Designing a nanobody against a TusA family sulfurtransferase

The target is a small sulfurtransferase of the TusA family, from Actinomycetes. Its site spans helices and neighbouring loops, mixing hydrophobic and polar side chains.

Target sequence: MNLELDCRGLLCPLPVIKLAKALPTVAVGDTVTVLADDPAAATDIAAWCRMRAQELVSAAENTYVVRRLS

Starting nanobody: EVQLVESGGGVVQPGGSLRLSCAASGFTLSDYSLYWYRQAAGIERELIASISRRGSTHYVDSVKGRFTISRDNSENTMYLQMNSLRAEDTGLYYCAAFRFGKSGDPDDFSFYWGQGTLVTVSS

Folding the sequences together gives this model.
């Protein structure tokens, strides 16, 4: 299952917080896609994935795909 | 008490420079992502620059090449060097600091704002 979070227009740290709340709601192996136009979101999301041992599948132009691993 | 305090704001002519400081007390900045925001009159507060715990920086297009964010963890302070200032840069400048807590609970985070320092660019 793929969940999409539209965080465009939101200021940091809101996109990464919304991702952190949403990822446990999908099954392990599923993805959450975050749309964010804040230029810091890429760094925040990548750091969160490293901290929680989740997979950042792709990160390109305002779109971040994160897979739940645990 | 936990505080972020901005300083360095003032009145400057177009083309001029200012250096803003954001000093933390009551906590250490080393574990935080750090941000500068600005708010012009009648406009929502907008992110302008950020710096990660590891020193990675990001800028919005309107300030890229003119502003430089930096951090000095030994001084517990973040800076914003502003060059080639324009009238559109006028506003209140706020610093902010963010981290998730160690519990794994997404509601366990720390986020602090400063009080703001005023920058006025006028001829």
């Amino acid at each position: 299952m793929n969940l999409e979070l539209d965080c465009r227009g939101l200021l940091c740290p809101l996109p990464v917080i919304k991702l952190a709340k949403a990822l446990p709601t999908v099954a392990v192996g599923d993805t959450v896609t975050v749309l964010a136009d804040d230029p810091a979101a890429a760094t925040d999301i990548a750091a969160w994935c490293r901290m929680r041992a989740q997979e950042l599948v792709s990160a390109a132009e305002n779109t971040y795909v994160v897979r739940r691993l645990s | 008490e936990v505080q972020l305090v901005e300083s360095g704001g003032g009145v400057v002519q177009p083309g001029g420079s200012l250096r803003l400081s954001c000093a933390a007390s009551g906590f250490t900045l080393s574990d935080y992502s750090l941000y500068w925001y600005r708010q012009a009159a009648g406009i929502e507060r907008e992110l302008i620059a950020s710096i990660s715990r590891r020193g990675s920086t990001h800028y919005v297009d309107s300030v890229k090449g003119r502003f430089t964010i930096s951090r000095d963890n030994s001084e517990n302070t973040m800076y914003l060097q502003m060059n080639s200032l324009r009238a559109e840069d006028t506003g209140l400048y706020y610093c902010a600091a963010f981290r998730f807590g160690k519990s794994g609970d997404p509601d366990d985070f720390s986020f602090y704002w400063g009080q703001g320092t005023l920058v006025t660019v006028s001829s």

None of these binders was made or tested, so all structures and binding effects are predictions. Numbering is sequential along each chain, rather than by an antibody scheme.

At the start, the binder's CDR3 loop lays Phe98, Phe100, Phe109 and Phe111 over a patch around target Pro13, Val16 and Ile17. Binder Tyr35 hydrogen-bonds to target Asp44, and binder Asp107 pairs with target Lys21. Every substitution is in the binder, and each mutant is built on and compared with the best design so far, the baseline.

1. After Phe100Asp and Phe111Tyr, the binder is predicted to hold the target far more loosely than the baseline does. Phe100 had covered target Val16, Ile17, Ala20, Trp48 and Met51, and Phe111 target Pro13, but the mutant has no reliable placement. A charge on that greasy patch is the likelier problem, though neither substitution is isolated.

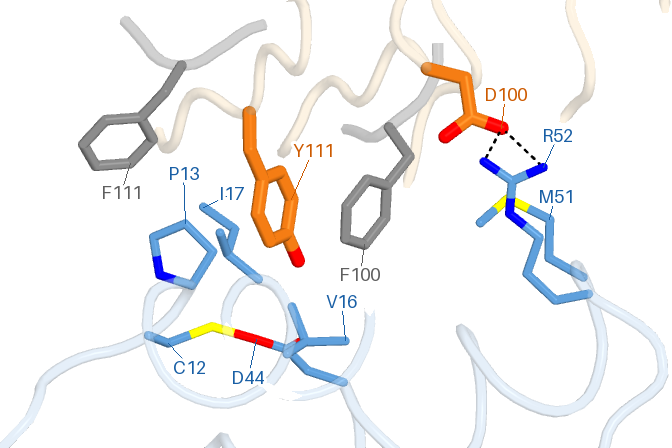
Phe100Asp and Phe111Tyr, with old side chains gray, new ones orange, and target residues including Pro13, Val16 and Met51 blue. Here and below, any dashes link polar atoms that lie close in one sampled model; a bond that most other predictions lack is treated as absent in the text.

2. With His58Ser, Lys102Asp and Gly104Pro in place, the target is expected to be engaged about as well as before. In CDR2, Ser58 trades histidine's hydrogen bond to target Thr43 for one to the backbone of target Pro39. The two CDR3 substitutions only graze target Arg52. None is kept.

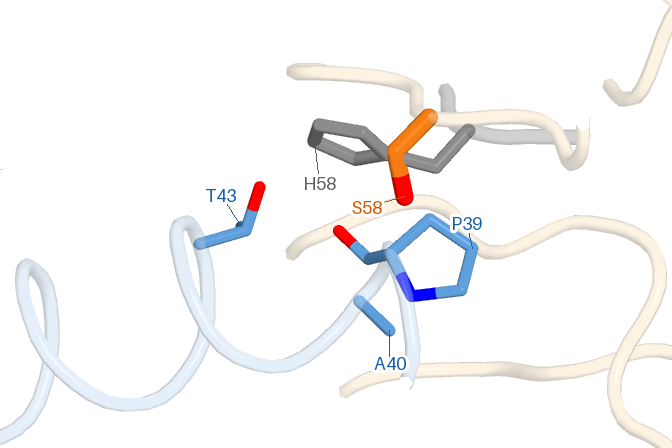
His58Ser with target Pro39, Ala40 and Thr43.

3. Introduced into the baseline, Ser50Asp produces a large gain in predicted binding. This CDR2 serine had no lasting contact, whereas aspartate rests against target Thr43 and hydrogen-bonds to it. A carboxylate is a good acceptor for a threonine hydroxyl, which plausibly explains the gain. Binder Tyr37 also picks up target Asp38, and Ser50Asp is carried forward.

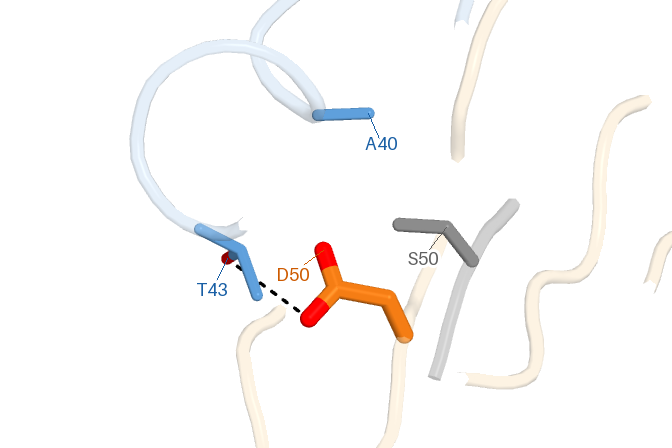
Ser50Asp with target Ala40 and Thr43.

4. For Asp50Ser, Gly104Pro and Phe111Leu, computed affinity is severely compromised. Ser50 lets go of target Thr43, Leu111 keeps target Pro13 but loses Cys12, and Pro104 stays peripheral. Undoing the aspartate probably costs most, and the baseline stands.

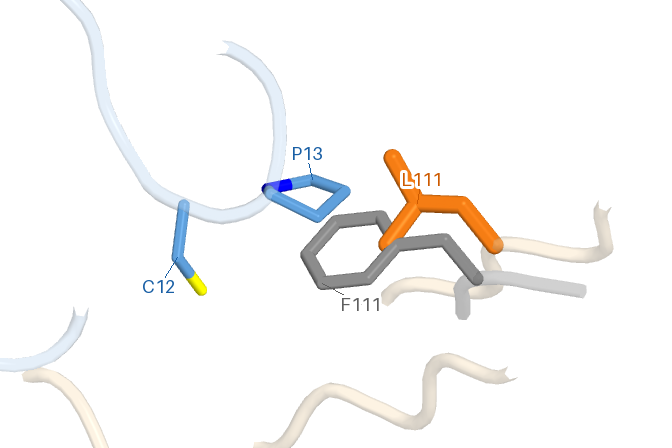
Phe111Leu with target Cys12 and Pro13.

5. If Arg53Ser and Phe111His are made, binding is likely to be better. Binder position 53 has no persistent contact either way, and His111 stays against target Pro13 while giving up Cys12. The contacts do not explain the gain. Both substitutions join the baseline.

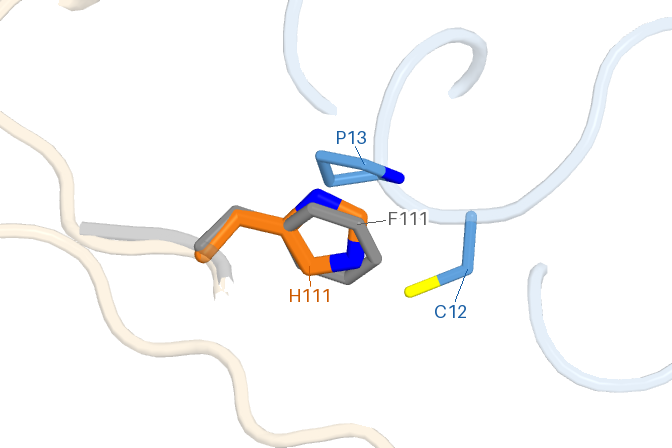
Phe111His with target Cys12 and Pro13.

6. Under Asp50Ser alone, predicted affinity goes down sharply. Here serine still hydrogen-bonds to target Thr43, but no longer packs against it. Aspartate's extra reach or its charge therefore seems to matter beyond simply making the bond, and Asp50 stays.

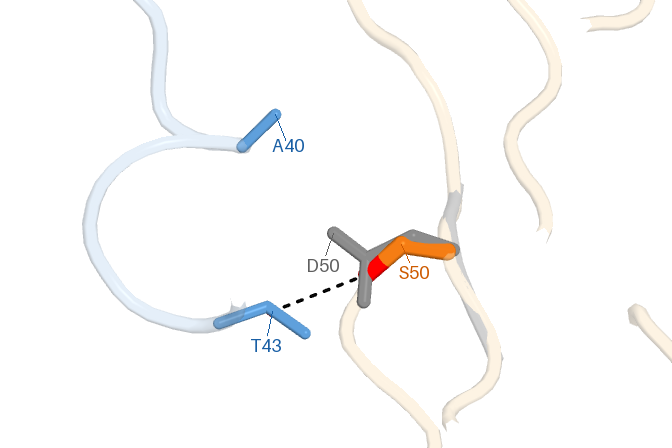
Asp50Ser with target Ala40 and Thr43.

7. After Gly104Asp and His111Phe, the modelled binder holds on about as tightly as the baseline. Asp104 forms a salt bridge with target Arg52, and Phe111 regains target Cys12. Added contacts bring no net benefit, perhaps because water competes for an ion pair at the rim. Neither substitution is retained.

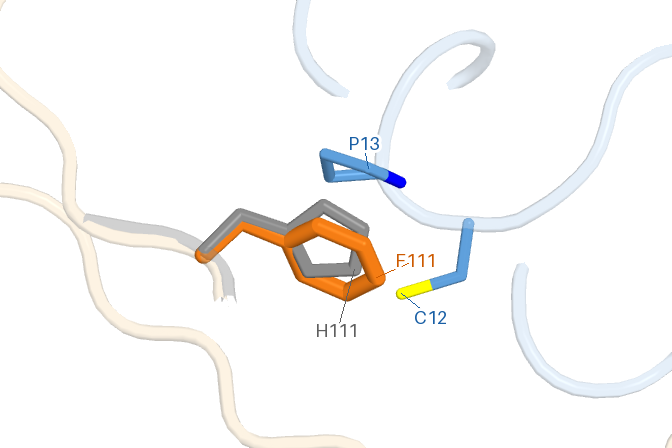
His111Phe with target Cys12 and Pro13.

8. With Phe109Tyr in place, predicted engagement is about as good as the baseline's. Either ring lies against target Ile17, so the added hydroxyl appears tolerated without contributing much. The baseline keeps Phe109.

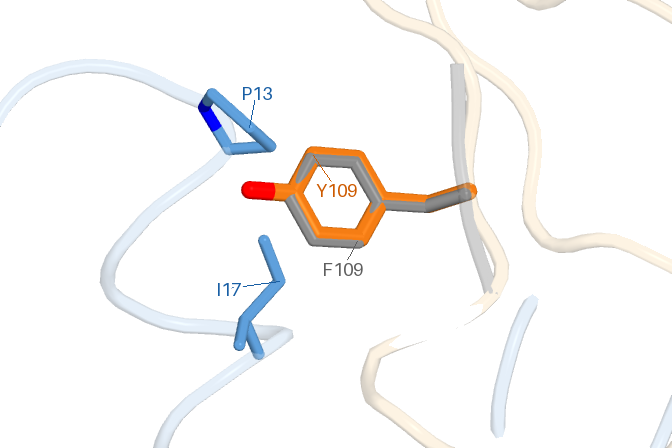
Phe109Tyr with target Pro13 and Ile17.

9. Together, Tyr35Leu and Phe109Met produce a large loss in computed binding, and the mutant cannot be placed with confidence. In CDR1, Tyr35 had touched target Cys12, Ala40 and Asp44, donating a hydrogen bond to the last that leucine cannot supply. Methionine also removes the ring from beside target Ile17, so either change could be responsible.

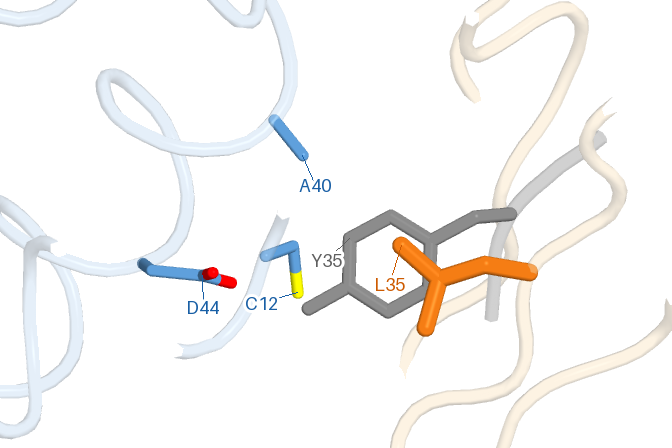
Tyr35Leu with target Cys12, Ala40 and Asp44.

10. For Asp107Glu and Phe109Asp, predicted affinity is badly compromised, with no dependable bound arrangement. Glutamate keeps the charge that paired with target Lys21, though on a longer arm. Aspartate at 109 looks more disruptive, since it offers a charge to the hydrophobic target Ile17.

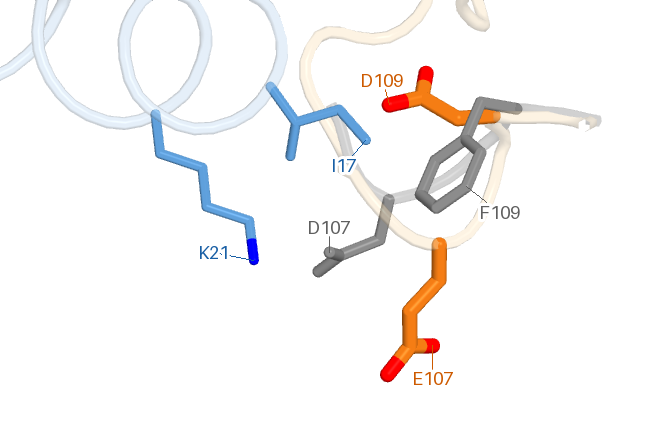
Asp107Glu and Phe109Asp, laid onto the earlier design's pose, with target Ile17 and Lys21.

11. If Phe98Trp, Phe100Ile and Gly104Gln are made, binding is expected to be far poorer. The two phenylalanines had shared target Val16 and Ile17, and the mutant's position is uncertain. A bulkier ring at 98 and a branched chain at 100 may fit badly despite being hydrophobic, although their effects cannot be separated.

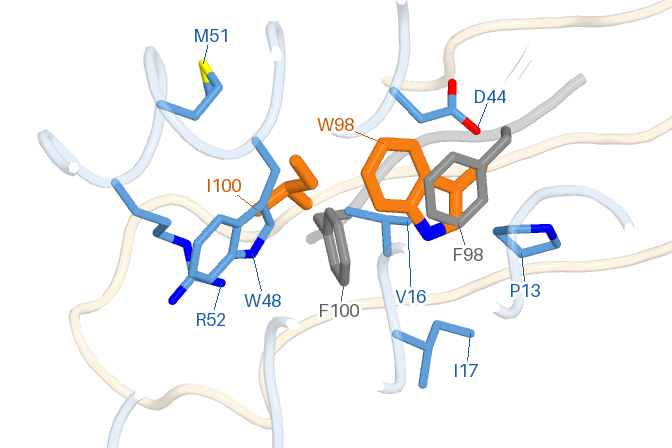
Phe98Trp and Phe100Ile with target residues including Val16, Ile17, Trp48 and Met51.

12. Under Ser52Pro, Phe109Tyr and Ser110Glu, modelled affinity goes up. Pro52 gains packing against target Thr43, while binder Arg54 exchanges a like-charge encounter with target Arg50 for a backbone hydrogen bond. Tyr109 still meets target Ile17, and Glu110 has no stable partner. Since Phe109Tyr alone was neutral, proline shaping CDR2 is a plausible but unproven explanation. All three are carried forward.

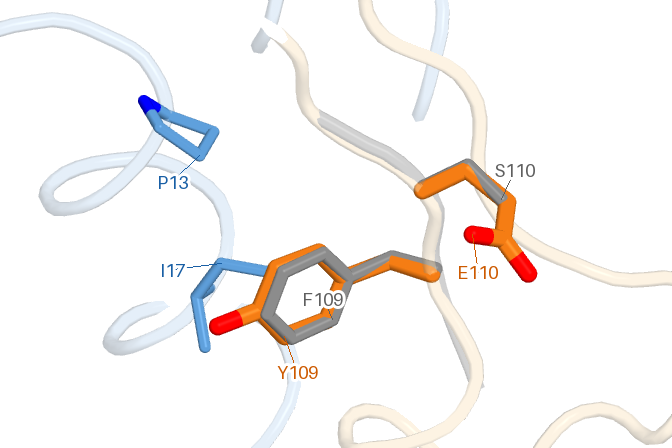
Phe109Tyr and Ser110Glu with target Pro13 and Ile17.

13. After Pro52Ser, Phe98Tyr and Gly104Tyr, the predicted grip is far looser than the baseline's, and no convincing complex emerges. The mutant removes the proline from target Thr43, adds a hydroxyl to the ring that met target Pro13 and Val16, and adds bulk near target Arg52. Any of these could contribute.

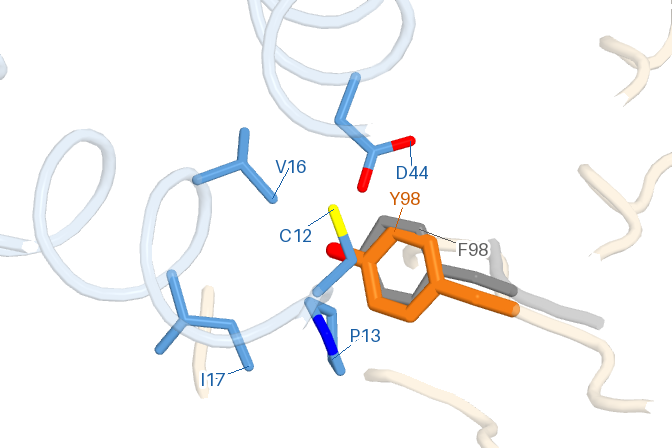
Phe98Tyr with target residues including Pro13, Val16 and Asp44.

14. With Phe100Gly, Gly104Ala and Tyr109Trp in place, computed engagement is far worse, and the new contacts cannot be read reliably. Glycine deletes the side chain that stretched from target Val16 to Met51, probably leaving a gap and a floppier loop. Tryptophan might also crowd target Ile17.

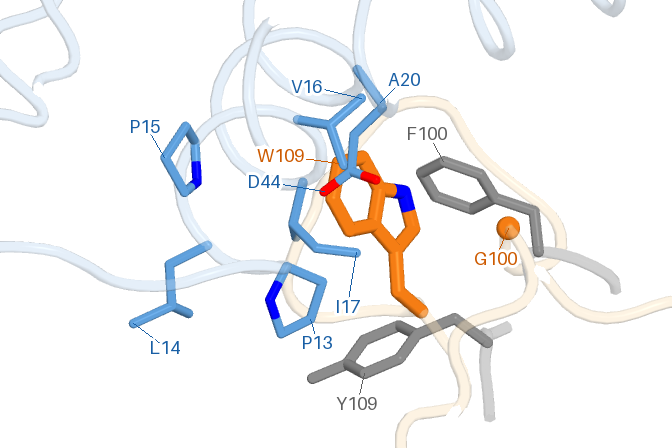
Phe100Gly and Tyr109Trp, laid onto the earlier design's pose, with target residues including Val16, Ile17 and Ala20.

15. Introduced into the baseline, Tyr35Asn and His111Ile produce a steep loss in predicted binding, leaving the binder's placement unresolved. Asparagine is polar but probably too short to replace tyrosine against target Cys12, Ala40 and Asp44. Isoleucine also takes away the ring at target Pro13.

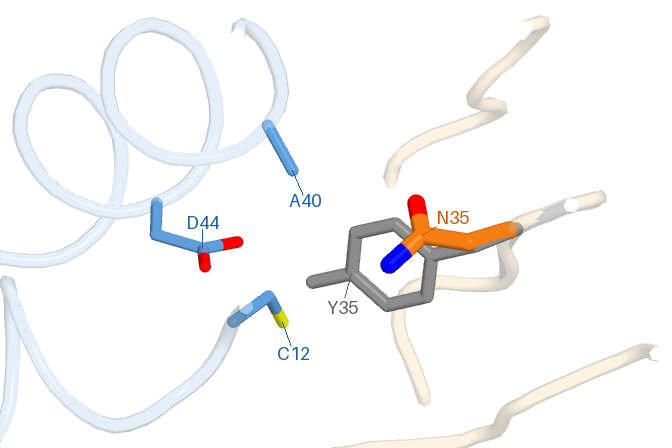
Tyr35Asn, laid onto the earlier design's pose, with target Cys12, Ala40 and Asp44.

16. For Tyr109Ile, expected affinity is heavily compromised. Isoleucine still touches target Ile17, but binder Phe100 loses that residue and binder Tyr35 stops packing against target Asp44. New backbone hydrogen bonds from CDR3 to target Trp48 and Arg52 do not compensate. A ring the size of phenylalanine or tyrosine seems to support the surrounding interface.

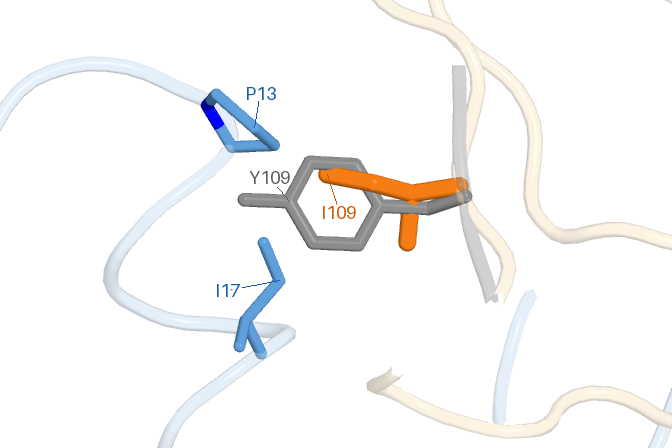
Tyr109Ile with target Pro13 and Ile17.

17. If Gly104Trp and His111Gly are made, binding is predicted to be much poorer, with no trustworthy bound structure. Gly111 has no side chain to offer target Pro13. Tryptophan may also strain the loop where glycine only brushed target Arg52.

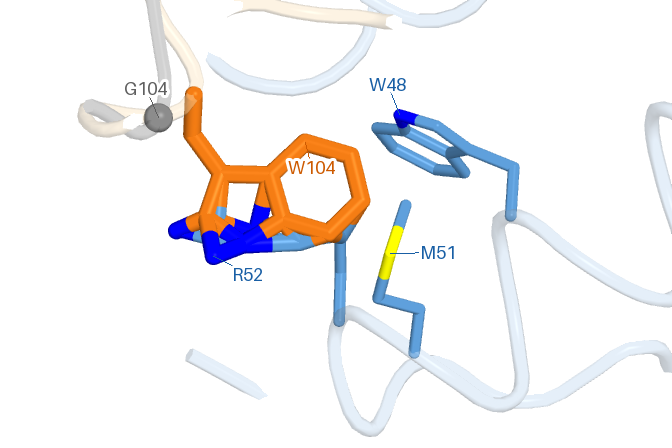
Gly104Trp with target Trp48, Met51 and Arg52.

18. Under Phe98Val and Tyr109Val, computed affinity falls a long way, and the binding geometry is in doubt. Short, branched valines probably cannot cover target Pro13, Val16 and Ile17 as the rings did, in line with the result for Tyr109Ile.

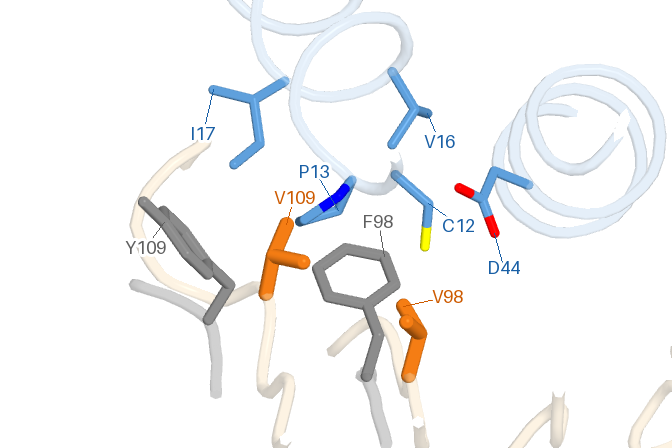
Phe98Val and Tyr109Val with target residues including Pro13, Val16 and Ile17.

The best design is mutant 12, which carries Ser50Asp, Ser52Pro, Arg53Ser, Phe109Tyr, Ser110Glu and Phe111His. Its interface is confidently modelled, and it is predicted to bind far better than the starting nanobody.

Final sequence: EVQLVESGGGVVQPGGSLRLSCAASGFTLSDYSLYWYRQAAGIERELIADIPSRGSTHYVDSVKGRFTISRDNSENTMYLQMNSLRAEDTGLYYCAAFRFGKSGDPDDYEHYWGQGTLVTVSS

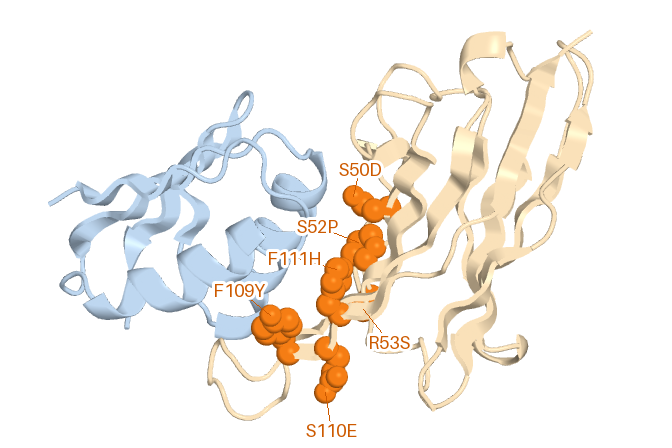
The final complex, with the target pale blue, the binder pale orange and side chains that differ from the start as orange spheres.

The predictions favor a binder that covers the target's hydrophobic patch with CDR3 rings: Phe98 on target Pro13 and Val16, Phe100 reaching across to target Trp48 and Met51, phenylalanine or tyrosine at 109 on target Ile17, and histidine or phenylalanine at 111 on target Pro13. Of these positions, only 109 is varied alone.

On the polar side, they favor binder Asp50 against target Thr43, the clearest single gain, with Pro52 alongside. The best design also keeps Tyr35 bonded to target Asp44 and Asp107 paired with target Lys21. The predictions argue against serine at 50 and against replacing the interface rings with charged, small or aliphatic side chains, and they show no clear reward for a salt bridge to target Arg52.